# Mutating a minibinder against a PTS EIIA type-2 domain-containing protein

The target is a PTS EIIA type-2 domain-containing protein from Planctomycetota.

Target sequence: MKLTEYFSKKAIVSQLKASDKKGAIKELVQVVKDVYNPSKFQVNDIADDVIKREKLGSTGLGKGVAVPHAKVVELKKVIGAFGRSTDGIDFDAVDGEPVHLIFLILSPIGGTDLHLEALRKIMQAIKRPNFCKFLNSAKGIKDIEDIFVEYEEEVKV

Starting binder: SKVERQFRSLIRRSIRHLSKELAVLAADDGSDDGDDEANFRMKMHFLKIYIQTIIDEIMDFLRKN

Structure prediction before any mutation:
Amino acid sequence: MKLTEYFSKKAIVSQLKASDKKGAIKELVQVVKDVYNPSKFQVNDIADDVIKREKLGSTGLGKGVAVPHAKVVELKKVIGAFGRSTDGIDFDAVDGEPVHLIFLILSPIGGTDLHLEALRKIMQAIKRPNFCKFLNSAKGIKDIEDIFVEYEEEVKV
Amino acid sequence: SKVERQFRSLIRRSIRHLSKELAVLAADDGSDDGDDEANFRMKMHFLKIYIQTIIDEIMDFLRKN
């Protein structure tokens, strides 16, 4: 799957309202609910599952990026939401720095292969020069979507 | 048995996933972009998350069987 298939335009939050980890996760889970309206999808329960996973070990990768995630029974495919916080959020990241770019991934139960693929695709984009820099300086949702389109293709040597 | 075949399939898939990510790390011989330590720390932490996901699936299987 491509980045734009995990993070559709409607699931991009250019500026998160939340200022802490739990609030940011809940805000992004609410976006997934609003955009996809999965059957029996309870925002507070799903957000609690993501937070429980975060407690086992932060998904703050460093350099301002986090990948909060969970497997949830309500889904049949991998879906996500992307959020940006200009001020930064304390995610207990590995480098002790605030997180500005948050890639939430929700996967179906029994979907470990698809879940791992999604995480790898996000990591591949994060490792590329300027991906995070352009996301941090983007003007709005359209610009963020354009960056995802540019960076979802594999770079040939 | 069916349970035995399912477990062997899970182990083979787990080995494939881990090998794929380890090969990425082994091929990445520290290309210098000025942030080698920070980039390496990020890659190590991602590997930790990736491995934990694989382990969680194996542990779930063991608890059920």

All structures here are computer models, and every effect on binding is predicted from them rather than measured.

## F46Y

Q: Phe46, on the binder's second helix, rests against the target's Leu119, Arg120 and Met123. What does adding a hydroxyl with F46Y do?

A: The mutation is predicted to be neutral and is not kept. Tyr46 still touches Leu119 and Met123, though both it and the binder's Tyr50 lose contact with Arg120. The shared aromatic ring probably does most of the work.

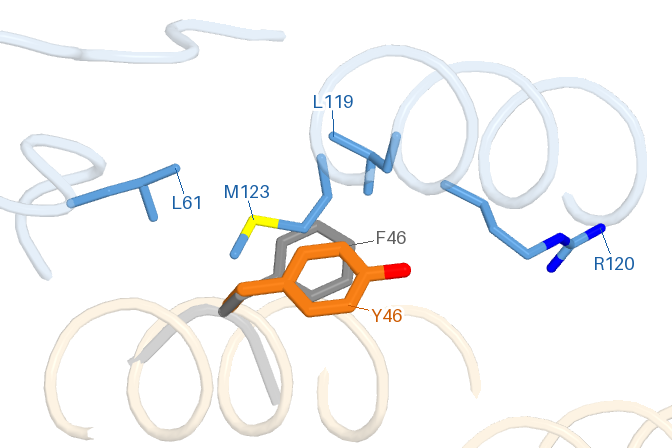
F46Y beside Leu119, Arg120 and Met123, with the old side chain gray, the new one orange and target residues blue. The close-ups each come from a single predicted structure, whose polar contacts are dashed; the text counts only contacts that most of the models share.

## H45V and F46N

Q: The binder's His45 hydrogen-bonds to the backbone of target Ser58 and touches Leu61 and Val94. What if H45V accompanies F46N, which replaces the ring facing Met123?

A: Predicted affinity is far lower, and the complex cannot be modelled reliably. Valine's side chain cannot hydrogen-bond, and asparagine is small and polar, so either mutation could be responsible.

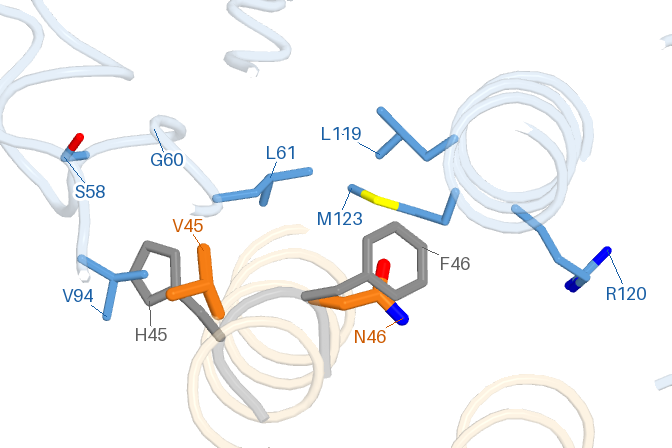
H45V and F46N with target Ser58, Leu61, Val94, Leu119 and Met123.

## I49R and T53S

Q: On the second helix, Ile49 meets the target's Thr59, and Thr53 meets its Leu116. How does a mutant with I49R and T53S fare?

A: It shows a large predicted loss, with no dependable binding geometry. A long, charged arginine may fit poorly near the target's Arg53, while serine gives up a methyl group. Their effects cannot be separated.

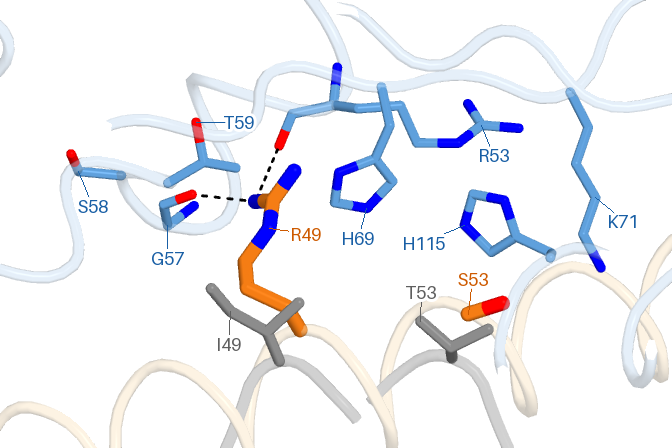
I49R and T53S near target Arg53, Thr59, His69 and His115.

## F46L

Q: Can the nonpolar leucine of F46L replace the ring lying against target Leu119, Arg120 and Met123?

A: This mutation is predicted to be strongly deleterious. Leu46 reaches only Met123, and the binder's Arg41 leaves target Val94, although the binder's His17 and Tyr50 gain hydrogen bonds. Leucine seems too small to cover the patch.

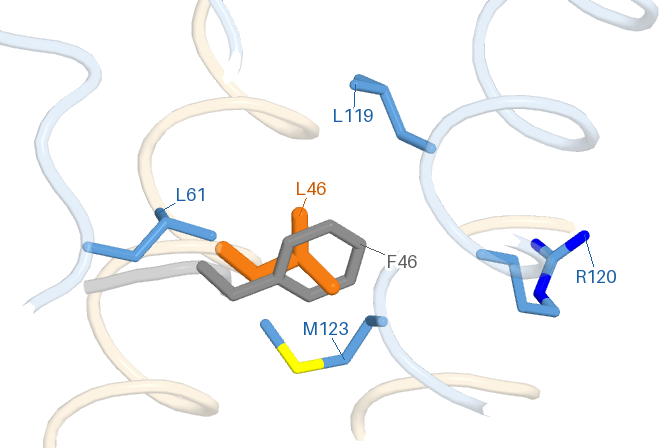
F46L among target Leu61, Leu119, Arg120 and Met123.

## F46H and I49G

Q: What happens when F46H changes the ring beside target Leu119 and Met123, and I49G removes the side chain touching target Thr59?

A: Predicted affinity falls sharply, and the binder's placement becomes uncertain. Histidine is more polar than phenylalanine, while glycine may leave a gap and loosen the helix. Either could explain the loss.

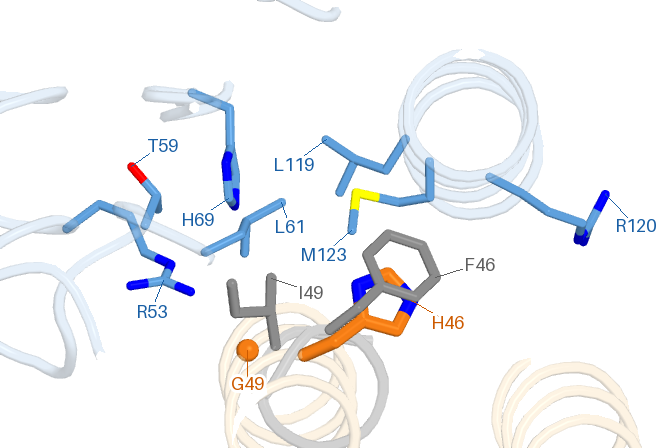
F46H and I49G with target Thr59, Leu61, Leu119 and Met123.

## R13Q and F46L

Q: Arg13, on the binder's first helix, forms a salt bridge with target Asp113. What comes of combining R13Q with F46L, opposite target Leu119 and Met123?

A: The result is a large predicted loss. Gln13 only grazes Asp113, which pairs with the binder's Arg16 instead, and Leu46 again reaches just Met123. F46L was very costly alone, so the effect of R13Q is unclear.

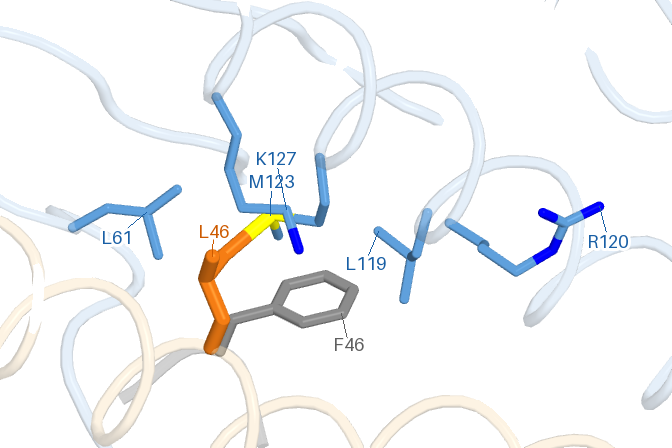
F46L in the double mutant, near target Leu61, Leu119, Arg120 and Met123.

## K20E and T53I

Q: The binder's Lys20, on the first helix, lies against the target's like-charged Arg120, while Thr53 touches target Leu116. What do K20E and T53I do together?

A: Predicted affinity is higher, and this mutant replaces the starting binder as the best design so far. Glu20 forms a salt bridge with Arg120, and Ile53 contacts target His115 as well as Leu116. Both charge pairing and extra nonpolar contact plausibly help, but neither is isolated.

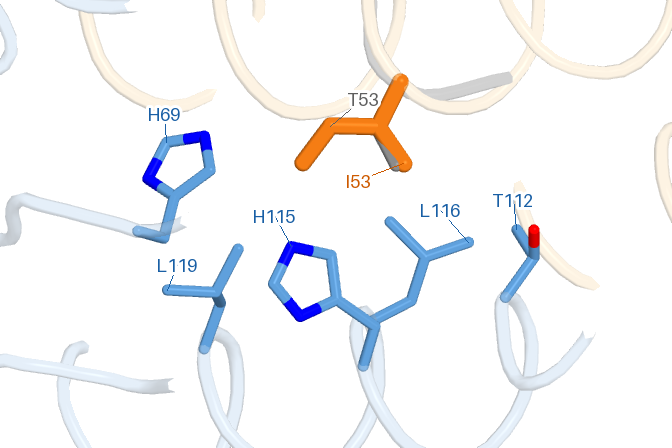
T53I beside target His69, His115 and Leu116.

## E20M and I49T

Q: The binder's Glu20 now pairs with target Arg120, and Ile49 still touches target Thr59. How do E20M and I49T affect binding?

A: Together they are predicted to be highly deleterious, leaving no trustworthy model of the complex. Methionine cannot make the salt bridge, and threonine offers less nonpolar surface than isoleucine. Both may contribute.

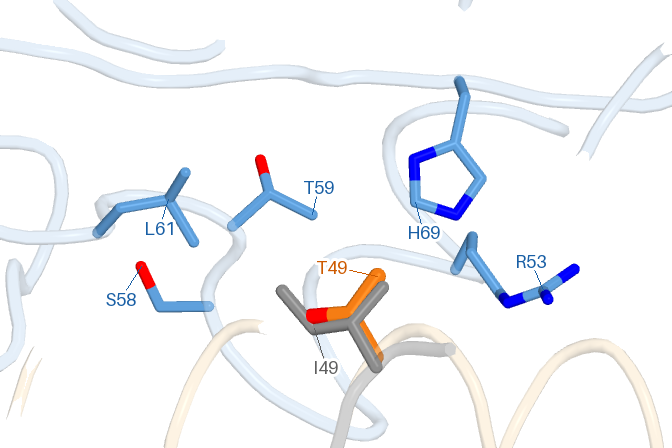
I49T near target Ser58, Thr59 and Leu61.

## F46M

Q: F46M puts a flexible, nonpolar chain where the ring contacts target Leu119, Arg120 and Met123. What follows?

A: Predicted affinity is lower than for the best design so far. Met46 touches Leu61, Leu119 and Met123, and the binder's Tyr50 gains hydrogen bonds to the target backbone, but its Arg41 and His45 lose target Val94. A rigid ring may seat the helix better.

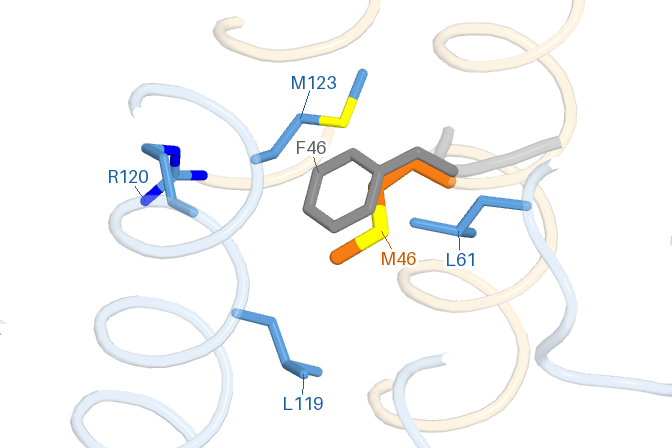
F46M among target Leu61, Leu119, Arg120 and Met123.

## F46Y and I49Y

Q: The binder's Phe46 faces target Leu119 and Met123, and Ile49 faces target Thr59. What if F46Y and I49Y make both tyrosine?

A: A large loss is predicted, and the docking is unreliable. Because F46Y alone was neutral in the starting binder, suspicion falls on Tyr49, which may be too bulky for the space beside Thr59.

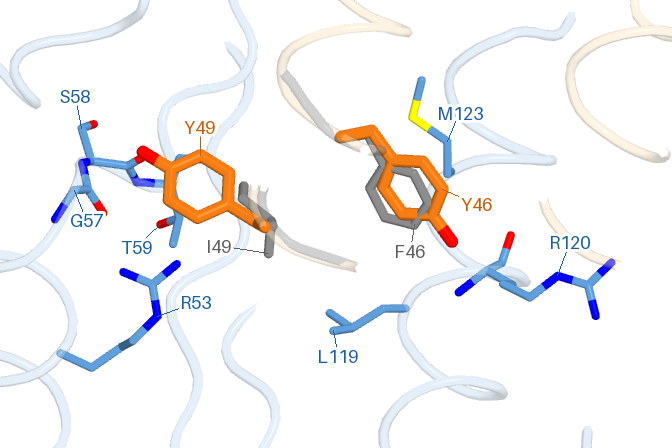
I49Y and F46Y laid onto the earlier design's pose, near target Thr59, Leu119 and Met123.

## M42L and Y50H

Q: The binder's Met42 nestles among target Leu61, Lys63, Met123 and Ile126, while Tyr50 lies on target Leu116 and Arg120. What is the effect of M42L with Y50H?

A: Predicted affinity drops steeply, and no convincing arrangement emerges. Branched leucine may not fit methionine's niche, and histidine covers less surface than tyrosine. Neither is tested alone.

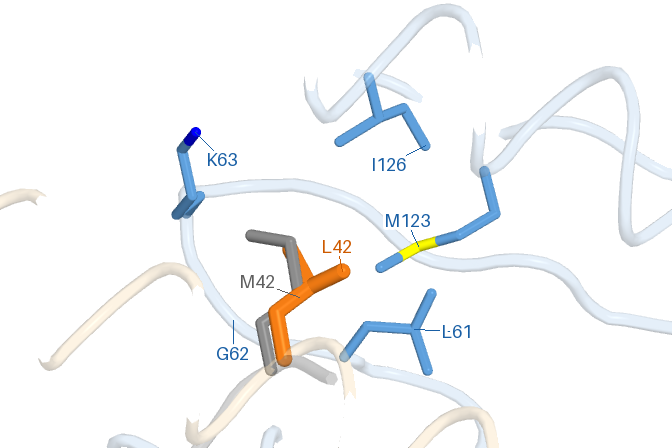
M42L with target Leu61, Lys63, Met123 and Ile126.

## F46D

Q: The binder's Phe46 touches the positively charged Arg120 of the target, as well as Leu119 and Met123. How does the negative charge of F46D fare there?

A: It brings a large predicted loss, with the binding mode left in doubt. Aspartate removes the ring and probably forces a charge against nonpolar side chains.

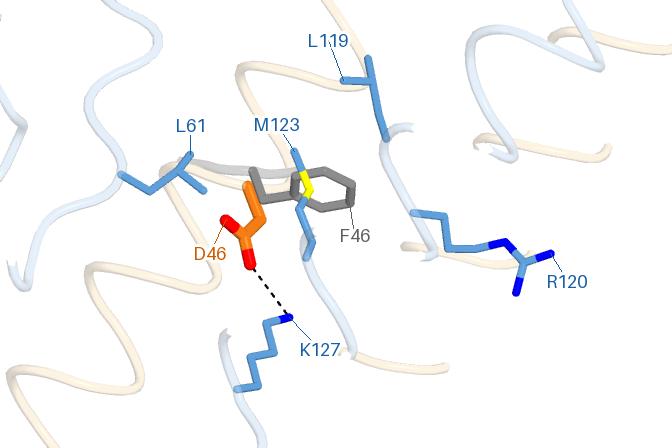
F46D near target Leu119, Arg120 and Met123.

## H17N and D60E

Q: His17, on the binder's first helix, hydrogen-bonds to target Asp113 and touches Leu116, while Asp60, on the second, makes no lasting target contact. What do H17N and D60E change?

A: The pair is predicted to be beneficial and joins the best design so far. Asn17 keeps the hydrogen bond and the Leu116 contact, and the binder's Arg16 gains a salt bridge to Asp113. The smaller asparagine may make room for that bridge. Glu60 also stays clear of the target, but its contribution cannot be excluded.

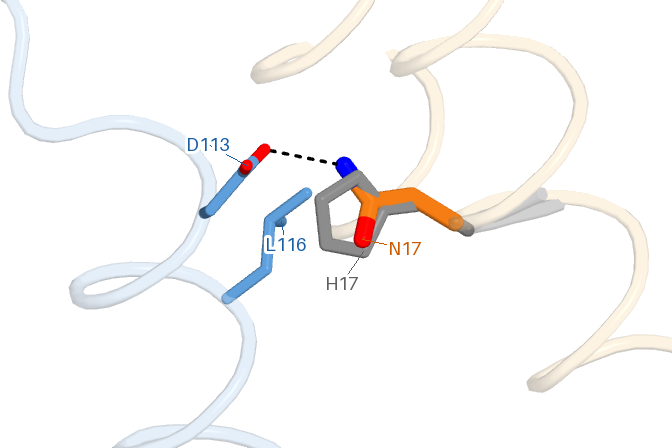
H17N beside target Asp113 and Leu116.

## F46Y and I53Y

Q: The binder's Phe46 now touches target Leu61, Leu119, Arg120 and Met123, and Ile53 touches target His69, His115 and Leu116. What results from F46Y plus I53Y?

A: Predicted affinity is lower. Tyr53 extends to target Lys71 and Thr112, but Tyr46 loses Leu61 and Arg120, and the binder's Glu20 loses its salt bridge. Since F46Y was neutral earlier, the bulk of Tyr53 may be shifting the binder.

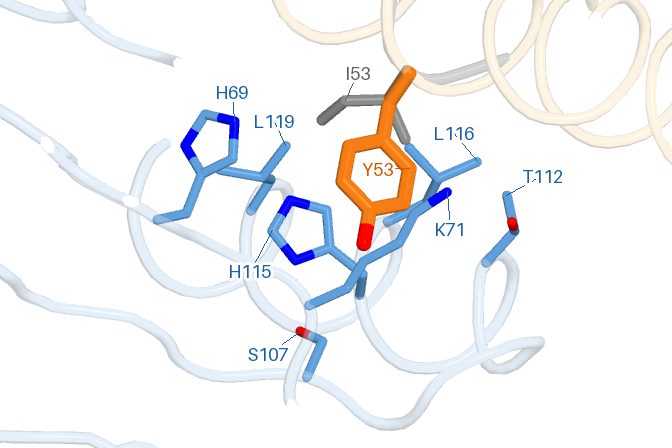
I53Y with target His69, Lys71, Thr112, His115 and Leu116.

## E21L

Q: Glu21, on the binder's first helix, forms a salt bridge with target Arg120. What happens when E21L removes that charge?

A: There is a predicted gain, making this mutant the best design so far. Leu21 lies against Arg120, which gains a hydrogen bond from the binder's Asn17 but loses touch with Phe46. The binder's Val24 and Leu25 now reach target Gln124 and Met123, respectively. With Glu20 already supplying a countercharge, a nonpolar neighbour probably lets the first helix settle closer.

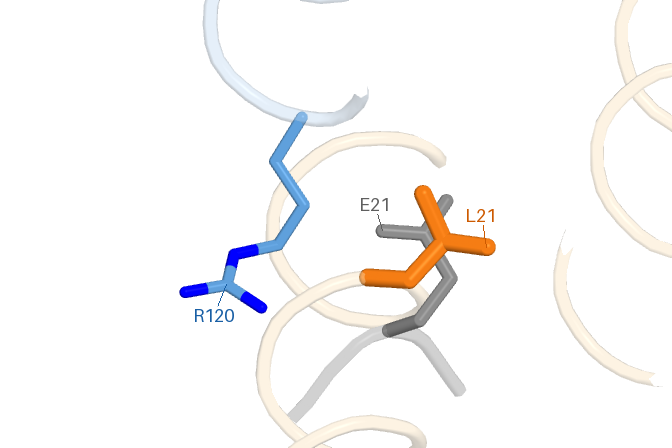
E21L beside target Arg120.

## Q6E and I53V

Q: The binder's Gln6, on the first helix, has no persistent target contact, while Ile53 meets target His69, His115 and Leu116. How do Q6E and I53V perform?

A: Predicted affinity is essentially unchanged, and neither mutation is kept. Glu6 remains away from the target. Val53 loses His69 but retains His115 and Leu116, which appears to be enough.

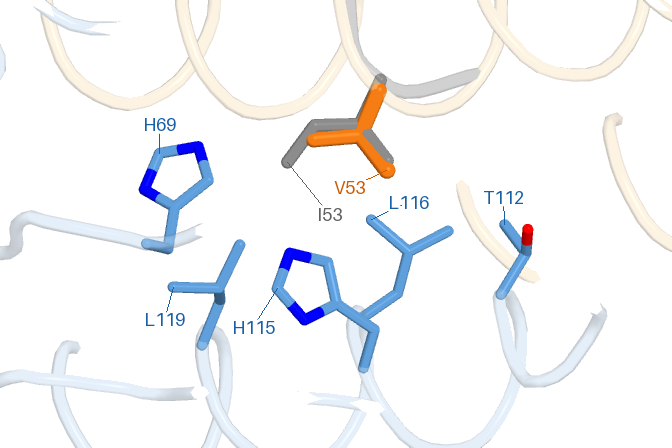
I53V near target His69, His115 and Leu116.

## The final design

The best design overall carries H17N, K20E, E21L, T53I and D60E. Its interface is modelled with confidence, and its predicted affinity is far higher than the starting binder's.

Final binder: SKVERQFRSLIRRSIRNLSELLAVLAADDGSDDGDDEANFRMKMHFLKIYIQIIIDEIMEFLRKN

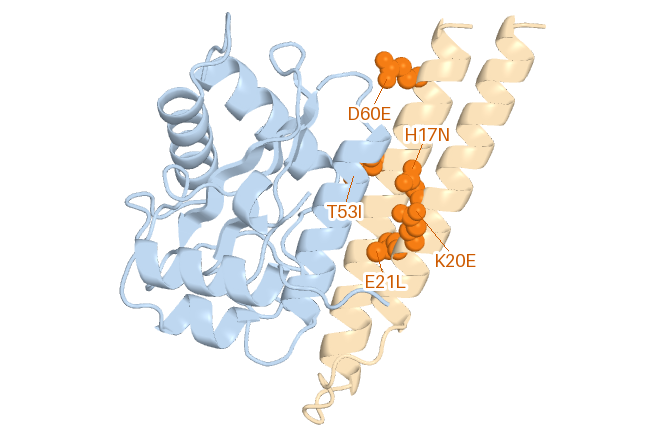
The final complex, with the target pale blue, the binder pale orange and side chains that differ from the start as orange spheres.

## What this target wants from a binder

The predictions favor a largely nonpolar second helix, with phenylalanine or tyrosine at binder position 46 against target Leu119 and Met123. Leucine, methionine and aspartate there all lower predicted affinity. At position 53, facing target His115 and Leu116, they favor compact isoleucine or valine, whereas mutants carrying serine or tyrosine fare worse.

The binder's Met42, His45, Ile49 and Tyr50 look worth preserving for their contacts around target Ser58, Thr59, Leu61, Leu116 and Met123. Every mutant altering them shows a large predicted loss, though each also carries a second mutation.

On the first helix, the models favor Arg13, Arg16 and Asn17 around target Asp113. Beside target Arg120, they favor a negative charge at binder position 20 rather than a positive one, with leucine at 21 rather than a second glutamate.